The target is a fimbrial assembly protein from Pseudomonas: MIKHCAAVALTVMTVLTGSLTWAAREEHTFEVSVAIPTLAFYVIPAESDWIHRPQRLNWNLSNSTLSSVRKNFDVRHDTSAIEARLEAAPFLSNGTPGDDIALRVSFNGVELSPDIAPRQVLSAQDAAVGKRVMLQIEPVKPDGGYRPGDYSGNVLLLFSARAPGE

Our starting binder is this minibinder: MSKIEESKELLRKALERLLKEPPEYAIVSNWLMYVPFGDDDEEPEYLNVIFNASTRDPEEREEQIREALEKLR

Here is the predicted structure of the unmutated complex.
Amino acid sequence: MIKHCAAVALTVMTVLTGSLTWAAREEHTFEVSVAIPTLAFYVIPAESDWIHRPQRLNWNLSNSTLSSVRKNFDVRHDTSAIEARLEAAPFLSNGTPGDDIALRVSFNGVELSPDIAPRQVLSAQDAAVGKRVMLQIEPVKPDGGYRPGDYSGNVLLLFSARAPGE
Amino acid sequence: MSKIEESKELLRKALERLLKEPPEYAIVSNWLMYVPFGDDDEEPEYLNVIFNASTRDPEEREEQIREALEKLR
Repeated sequence: MIKHCAAVALTVMTVLTGSLTWAAREEHTFEVSVAIPTLAFYVIPAESDWIHRPQRLNWNLSNSTLSSVRKNFDVRHDTSAIEARLEAAPFLSNGTPGDDIALRVSFNGVELSPDIAPRQVLSAQDAAVGKRVMLQIEPVKPDGGYRPGDYSGNVLLLFSARAPGE
Repeated sequence: MSKIEESKELLRKALERLLKEPPEYAIVSNWLMYVPFGDDDEEPEYLNVIFNASTRDPEEREEQIREALEKLR
């Protein structure tokens, strides 16, 4: 087992060195999904086209704010409530640390945090039926207002369901 | 470390956590940007991942997580 894993890892490292040029081009977007026909648990975008592209926030000149991102998800679990957390505190950066734009992330109206203890976003009763709920990502205006520059960042959401017995 | 490399590291940590977590876990990742003078045709490099595992077979789940980790290398 360990010997085969180590040999595979070395081979993959060699191929990945050559493939990094191709992987860099595919880093614009990629998807990893596991689908079993029974679909006992899923968290998927209700409208799939947007998830494959970066989400651009628009500037509103009339009130000097950045727009929020609002996207619907279809969420289901046969038997358990669904919980969510953030992997890290989300923010947009222009490369200057003092200019960061914090992001407030809510799912089904529940504000998420990077705390290790996830928060329930869907009850077991609603999850068993399945529900369309909204992800909202809202920029938080920094002290002193928004600074110039091109900003970007990643929001990484982690969803879990408590299975009976670990 | 570039922003893409930082994002890959966060995603790698999340995927490695899945190897040790209960069998049902999903990761949704999306890149956000504000580029007031940018063009829609000139997208920067970004990373976007949807990982949605619905199987409770530990070997199948581990294989898929390791495939995802290889794509991040």

The site spreads over strands and loops. The binder's first helix lies against the target's Glu87, Ser152 and Leu156, while its second strand, the preceding loop and its second helix meet the target's Phe30, Val32 and Ile51 to Pro54. Every structure and outcome here is a computed prediction, and none comes from an experiment.

## D39G + R56L

Our first mutant, D39G + R56L, leaves predicted affinity about level. The binder's Asp39 has no stable contact, and its Arg56 only grazes the target's His77 and Thr79, so there is little to lose. Neither replacement finds a partner, and we keep the starting design.

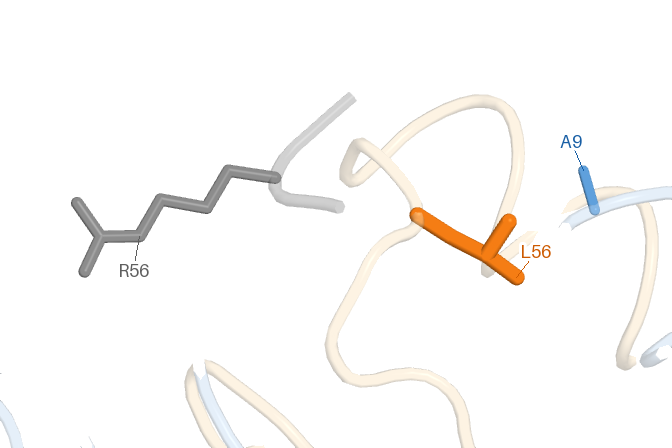
R56L near the target's Ala9, with the old side chain gray, the new one orange and target residues blue, as in all close-ups. Dashes in these pictures mark polar contacts in a single prediction; the text goes by what most predictions agree on, which may be fewer bonds.

## W31K + A68W

W31K + A68W underperforms badly in silico. Originally the binder's Trp31 brushes the target's Gly153 and Asn154, and its Ala68 rests on the target's Val32. The mutant has no reliable pose, so contacts cannot tell us which swap does the damage.

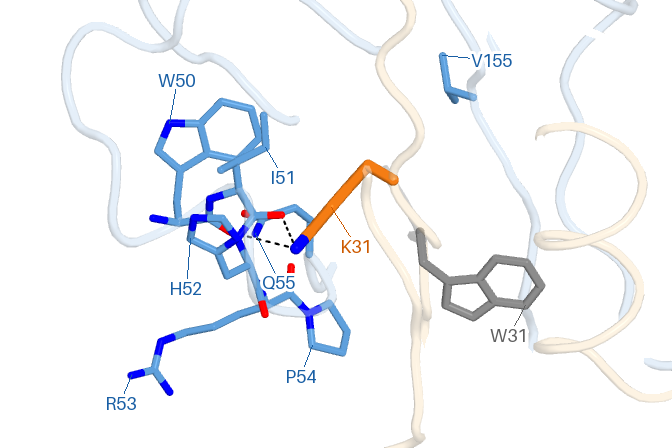
W31K with the target's Trp50 to Gln55 and Val155.

## Y34L + L47R

With Y34L + L47R, the prediction hardly moves. In a different pose, the binder's Leu34 lies against the target's Asn154 and Leu156. Its Arg47 trades leucine's contact with the target's Phe30 for a salt bridge to Glu31 and a hydrogen bond to His52. New contacts need not mean progress.

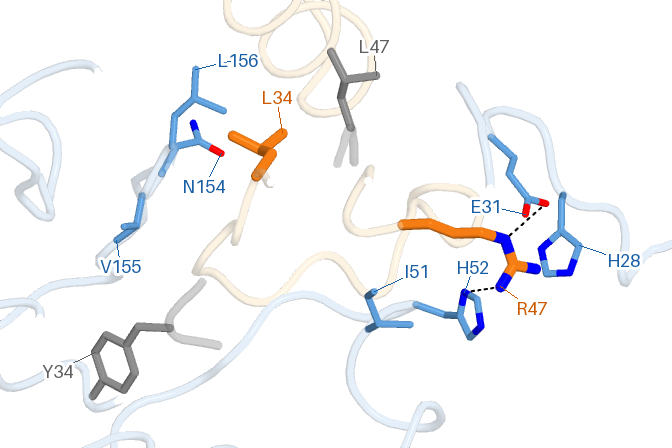
Y34L + L47R with the target's Glu31, His52, Asn154 and Leu156.

## P23R + E24Q + F37S

P23R + E24Q + F37S comes out ahead in the prediction. All three positions previously contribute little contact. Now Arg23 pairs its backbone with the target's Ala163, Gln24 hydrogen-bonds to the target's Ser160, and Ser37 to the target's Asp150. These polar links may secure both ends of the binder's first strand, though we cannot divide the credit. This becomes the best design so far.

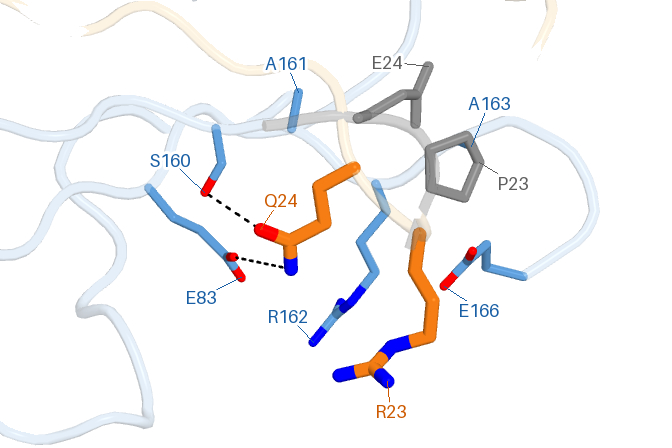
E24Q and P23R with the target's Ser160, Ala163 and Glu166.

## S29Y + Y46L + Q64N

The predicted effect of S29Y + Y46L + Q64N is neutral. The binder's Tyr29 keeps serine's backbone pairing with the target's Leu157 and adds packing against Ile51, Phe73 and Phe159. Its Leu46, however, loses tyrosine's hydrogen bonds to the target's Glu27 and His52, while its Asn64 hardly engages. Gain and loss may cancel.

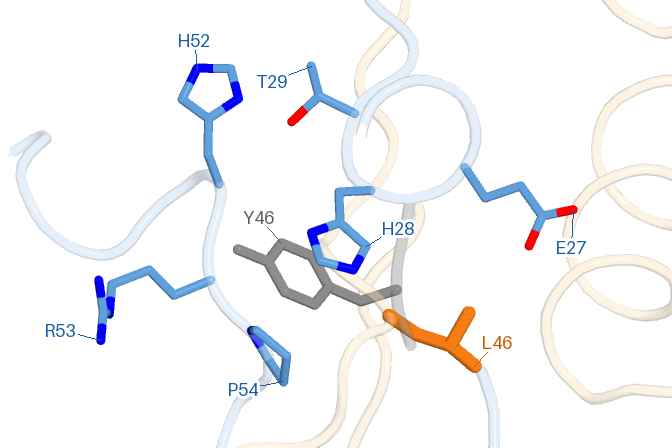
Y46L with the target's Glu27, His52, Arg53 and Pro54.

## Y25L + E43Y

Predicted affinity falls with Y25L + E43Y. The binder's Leu25 still touches the target's Phe41, but the backbone pairing with Ala161 disappears as the pose moves. Its Tyr43 lies against the target's Arg53 without the salt bridge glutamate made. Either polar loss could matter.

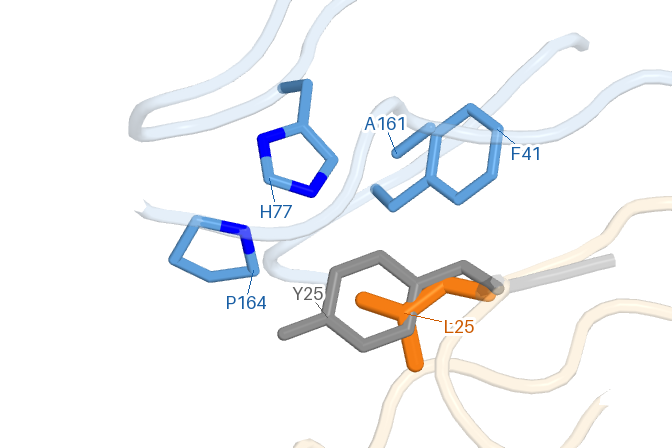
Y25L with the target's Phe41, His77 and Ala161.

## L11M + P36M

L11M + P36M comes out far behind in the prediction. Beforehand, the binder's Leu11 skims the target's Leu156, and its Pro36 sits against the target's Arg56. Proline may help shape that loop, but with no trustworthy pose for the mutant, this is a guess.

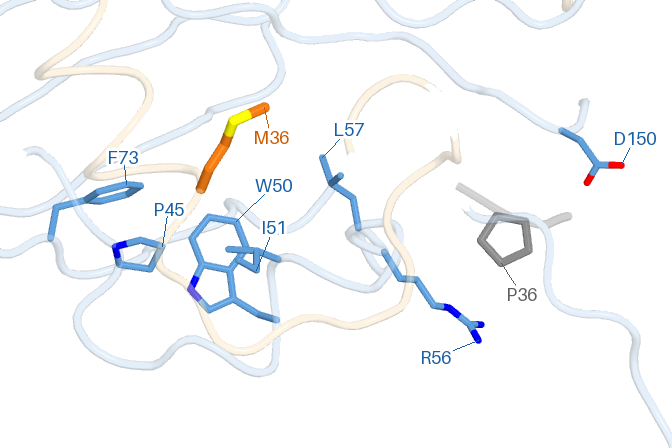
P36M laid onto the earlier pose, with the target's Arg56, Leu57 and Asp150.

## L10P + A14G

For L10P + A14G, the predicted effect is negative. The binder's Pro10 only skirts the target's Glu87 and Leu156, and its Gly14 loses most of alanine's contact with that glutamate. Proline and glycine both tend to destabilize helices, which may explain the decline.

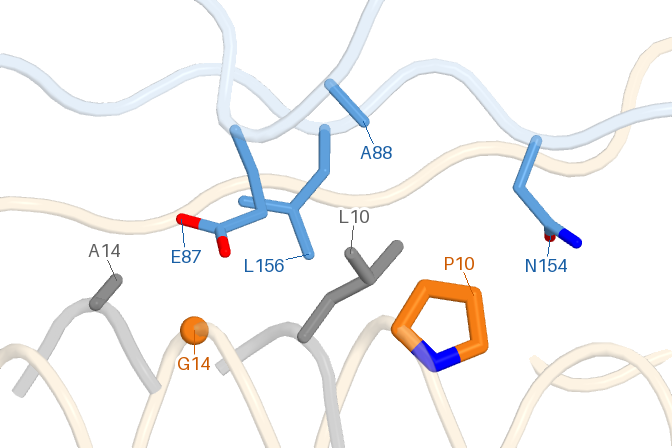
L10P + A14G with the target's Glu87, Ala88, Asn154 and Leu156.

## I27L + L72F

I27L + L72F performs about the same in silico. The binder's Ile27 pairs with the target's Phe159 and contacts Phe41, Tyr42 and Val43, whereas its Leu27 lies against the target's Leu158 instead. Position 72 meets the target's Phe30 either way. The rearrangement brings no net gain.

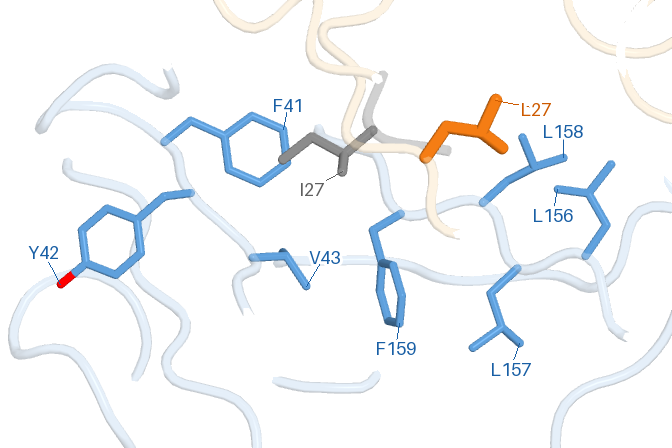
I27L with the target's Phe41 to Val43, Leu158 and Phe159.

## K3P + V35A

Predicted affinity rises sharply with K3P + V35A, our new best design so far. The binder's Pro3 gives up lysine's contact with the target's Ser152. Its Ala35 moves beside the target's Asp150, leaving valine's place among Trp59, Leu66 and Tyr151.

Notice the register, meaning which residues pair across neighboring strands. The target's Phe159 and Leu157, formerly paired with binder positions 27 and 29, now pair with the binder's Ala26 and Val28. This one-residue slide may improve the side-chain fit, although neither swap is tested alone.

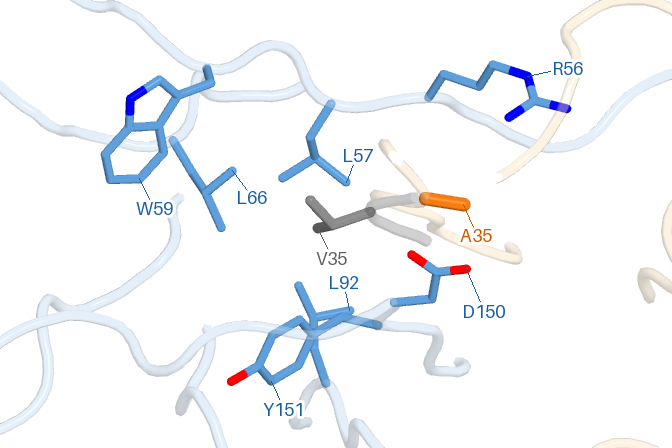
V35A with the target's Trp59, Leu66, Asp150 and Tyr151.

## S29L + F51I

S29L + F51I underperforms by a wide margin in silico. The binder's Ser29 had a hydrogen bond to the target's Asn154. Its Leu29 instead joins the target's Ile51, Phe73 and Phe159 and pairs with Leu157, restoring the earlier register. Its Ile51 gains a contact with the target's Val34. A hydrophobic residue at 29 may compete for Val28's place.

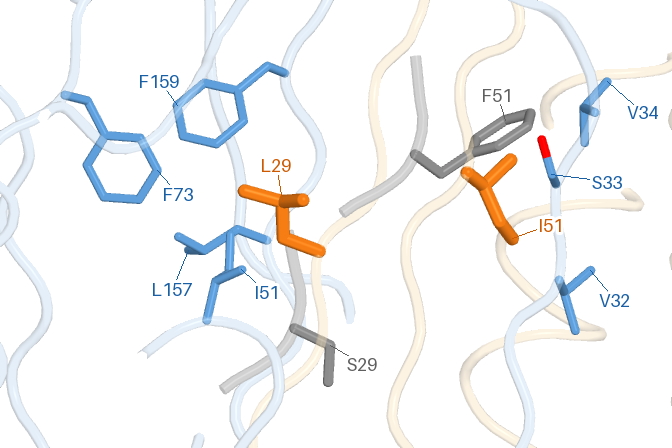
S29L + F51I with the target's Val34, Ile51, Phe73, Leu157 and Phe159.

## A26E + V28M

The predicted effect of A26E + V28M is strongly negative. The binder's Ala26 and Val28 had nestled among the target's Phe41, Val43, Phe73, Leu157 and Phe159. Glu26 now scarcely makes contact, Met28 moves to the target's Leu158, and both lose their backbone pairing. Burying a charge in that oily groove would probably be costly.

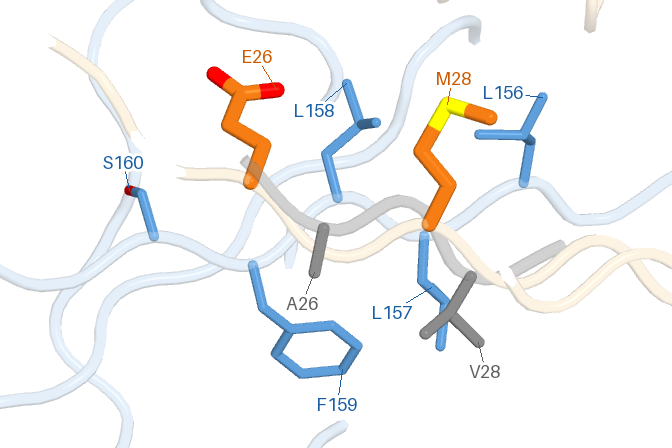
A26E + V28M with the target's Leu156 to Ser160.

## K8Q + A26F + E45R

Predicted affinity drops steeply with K8Q + A26F + E45R. Gln8 and Arg45 pick up the target's Phe30 and Glu27, respectively. The binder's Phe26 keeps its pairing with the target's Phe159, but the pose moves and the binder's Val28 loses the target's Phe73. The ring may be too bulky here.

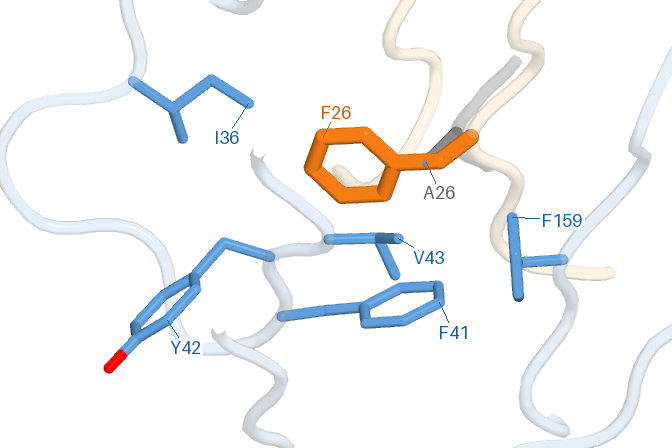
A26F with the target's Phe41, Tyr42, Val43 and Phe159.

## A35V + K71A

A35V + K71A lands far behind in the prediction. The binder's Val35 touches the target's Asp150 just as alanine does, and position 71 is peripheral either way. The pose moves, and the binder's Leu10 loses the target's Ala88 and Leu156. This fits a preference for alanine at 35, but the local contacts do not explain it.

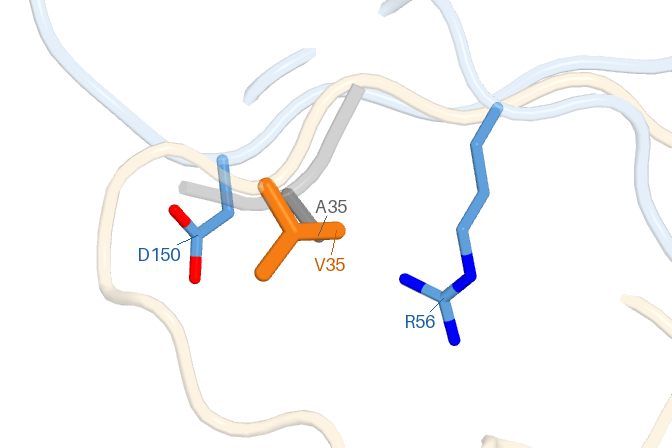
A35V with the target's Arg56 and Asp150.

## A26L + P44V + K71Y

In silico, A26L + P44V + K71Y underperforms heavily. Val44 and Tyr71 settle against the target's Pro54 and Phe30, respectively. But Leu26 leaves alanine's groove for the target's Leu158, and the binder's Ser29 again pairs with the target's Leu157. Even an aliphatic residue may be too large at 26.

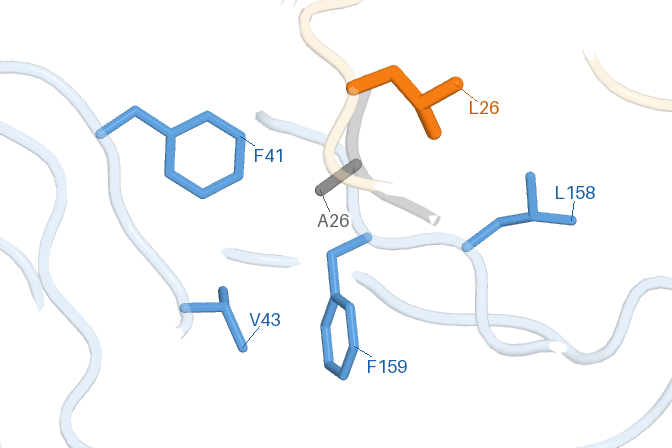
A26L with the target's Phe41, Val43, Leu158 and Phe159.

## I27A + L47I + Q64R

With I27A + L47I + Q64R, predicted affinity falls a long way. The binder's Ala27 loses isoleucine's packing against the target's Leu156 and pairs with Phe159, as in the earlier register. Perhaps alanine competes for Ala26's place. New contacts from Ile47 to the target's Phe30 and from Arg64 to its Val34 do not compensate.

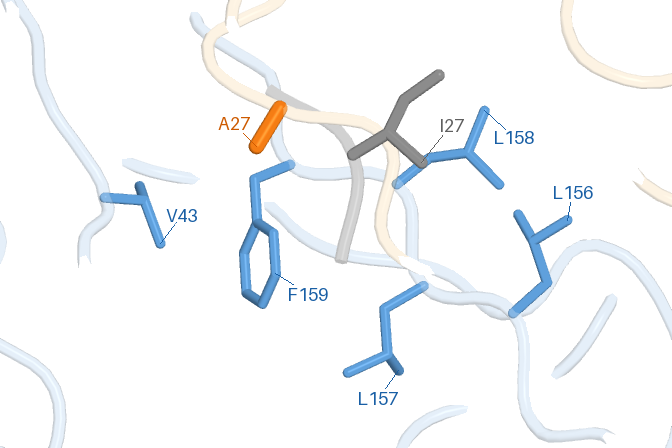
I27A with the target's Leu156 to Phe159.

## N30L + N52E

N30L + N52E outperforms the best design so far in silico and replaces it. The binder's Leu30 keeps asparagine's backbone pairing with the target's Val155 and its contact with Trp50, a setting that plausibly prefers a nonpolar side chain. The binder's Glu52 retains a hydrogen bond to the target's Val43 backbone and adds packing against Ala35 and Tyr42. Either swap could be responsible.

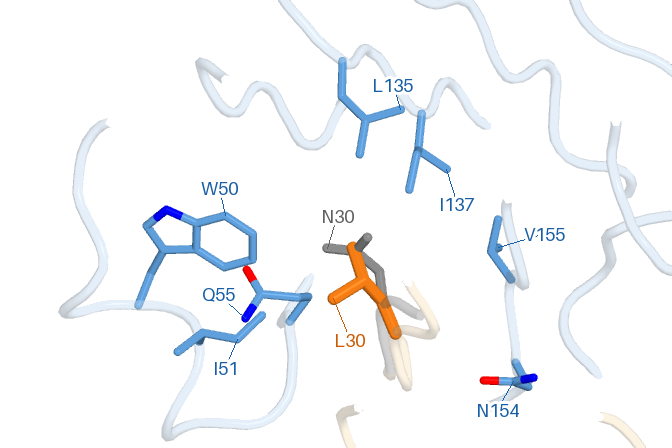
N30L with the target's Trp50, Ile137 and Val155.

## M33R + I50L

M33R + I50L makes no clear difference to predicted affinity. The binder's Arg33 keeps its backbone bonds to the target's Gln55 and Leu57, but trades methionine's packing for a positive charge near the target's Arg56. A new salt bridge from the binder's Glu43 to that arginine may offset this. The binder's Leu50 touches the target's Pro45 and Ile51, as isoleucine did. Neither swap is kept.

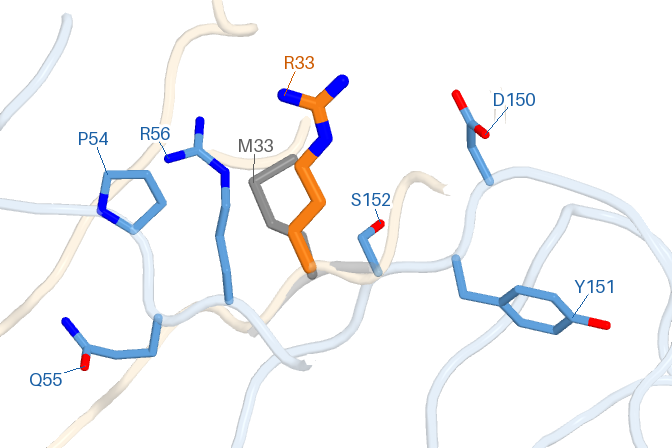
M33R with the target's Pro54, Gln55 and Arg56.

## S29V + W31L

S29V + W31L has a large negative effect in the prediction. The binder's Ser29 and Trp31 both contacted the target's Asn154. Now Val29 pairs with the target's Leu157, and Leu31 with its Val155, taking over the partners of binder positions 28 and 30. Again, the strand slides back.

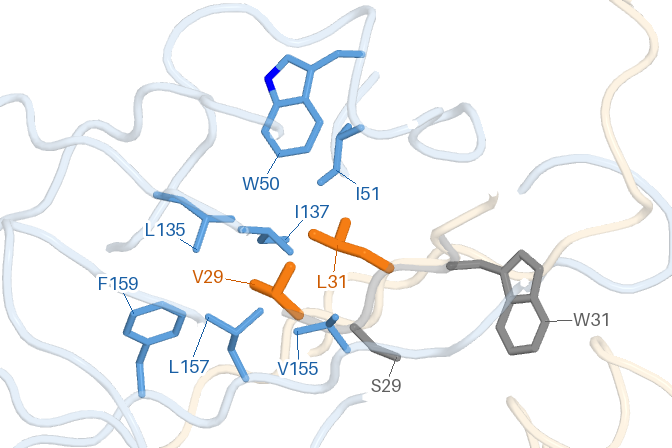
S29V + W31L with the target's Trp50, Val155, Leu157 and Phe159.

## The resulting design

The best design overall carries K3P + P23R + E24Q + N30L + V35A + F37S + N52E: MSPIEESKELLRKALERLLKEPRQYAIVSLWLMYAPSGDDDEEPEYLNVIFEASTRDPEEREEQIREALEKLR

It comes out far ahead of the start in the prediction, with a confidently modelled interface.

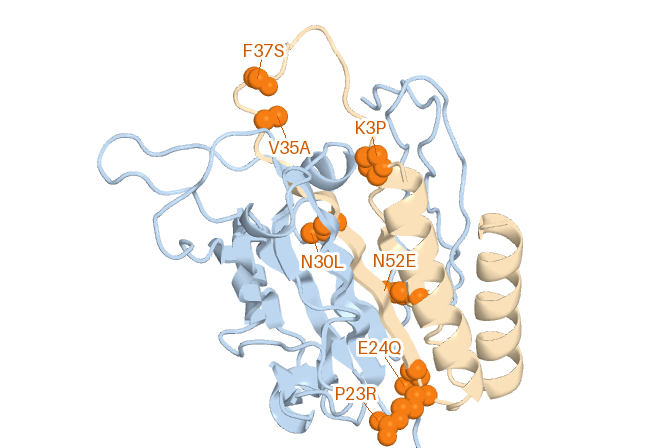
The final complex, with the target pale blue, the binder pale orange and changed side chains as orange spheres.

So what does this target want? The predictions favor a binder strand, positions 24 to 34, paired in one particular register with the target's Ala161 back to Tyr151. On one face, they favor small Ala26 and compact Val28 by the target's Phe159, Leu30 by its Trp50, Leu32 by its Ile137, and aromatic Tyr34 by its Trp59. On the other, they favor hydrophobic Ile27 over the target's Leu156 and Leu158, with polar Ser29 and broad Trp31 by its Asn154.

Around that strand, the favored binder has Gln24 and Ser37 hydrogen-bonding to the target's His77 and Asp150, a small Ala35, and Arg17, Arg23 and Arg56 meeting the target's Glu87, Glu83 and Asp78. Its Leu10, Leu11 and Leu18 supply hydrophobic cover from the first helix.

Since the swaps come in combinations, the cautions are inferences. The predictions argue against bulk or charge at binder position 26, shrinking Ile27, aliphatic residues at 29, replacing Trp31, and helix breakers at 10 and 14. Above all, they favor side chains that hold the strand in this register.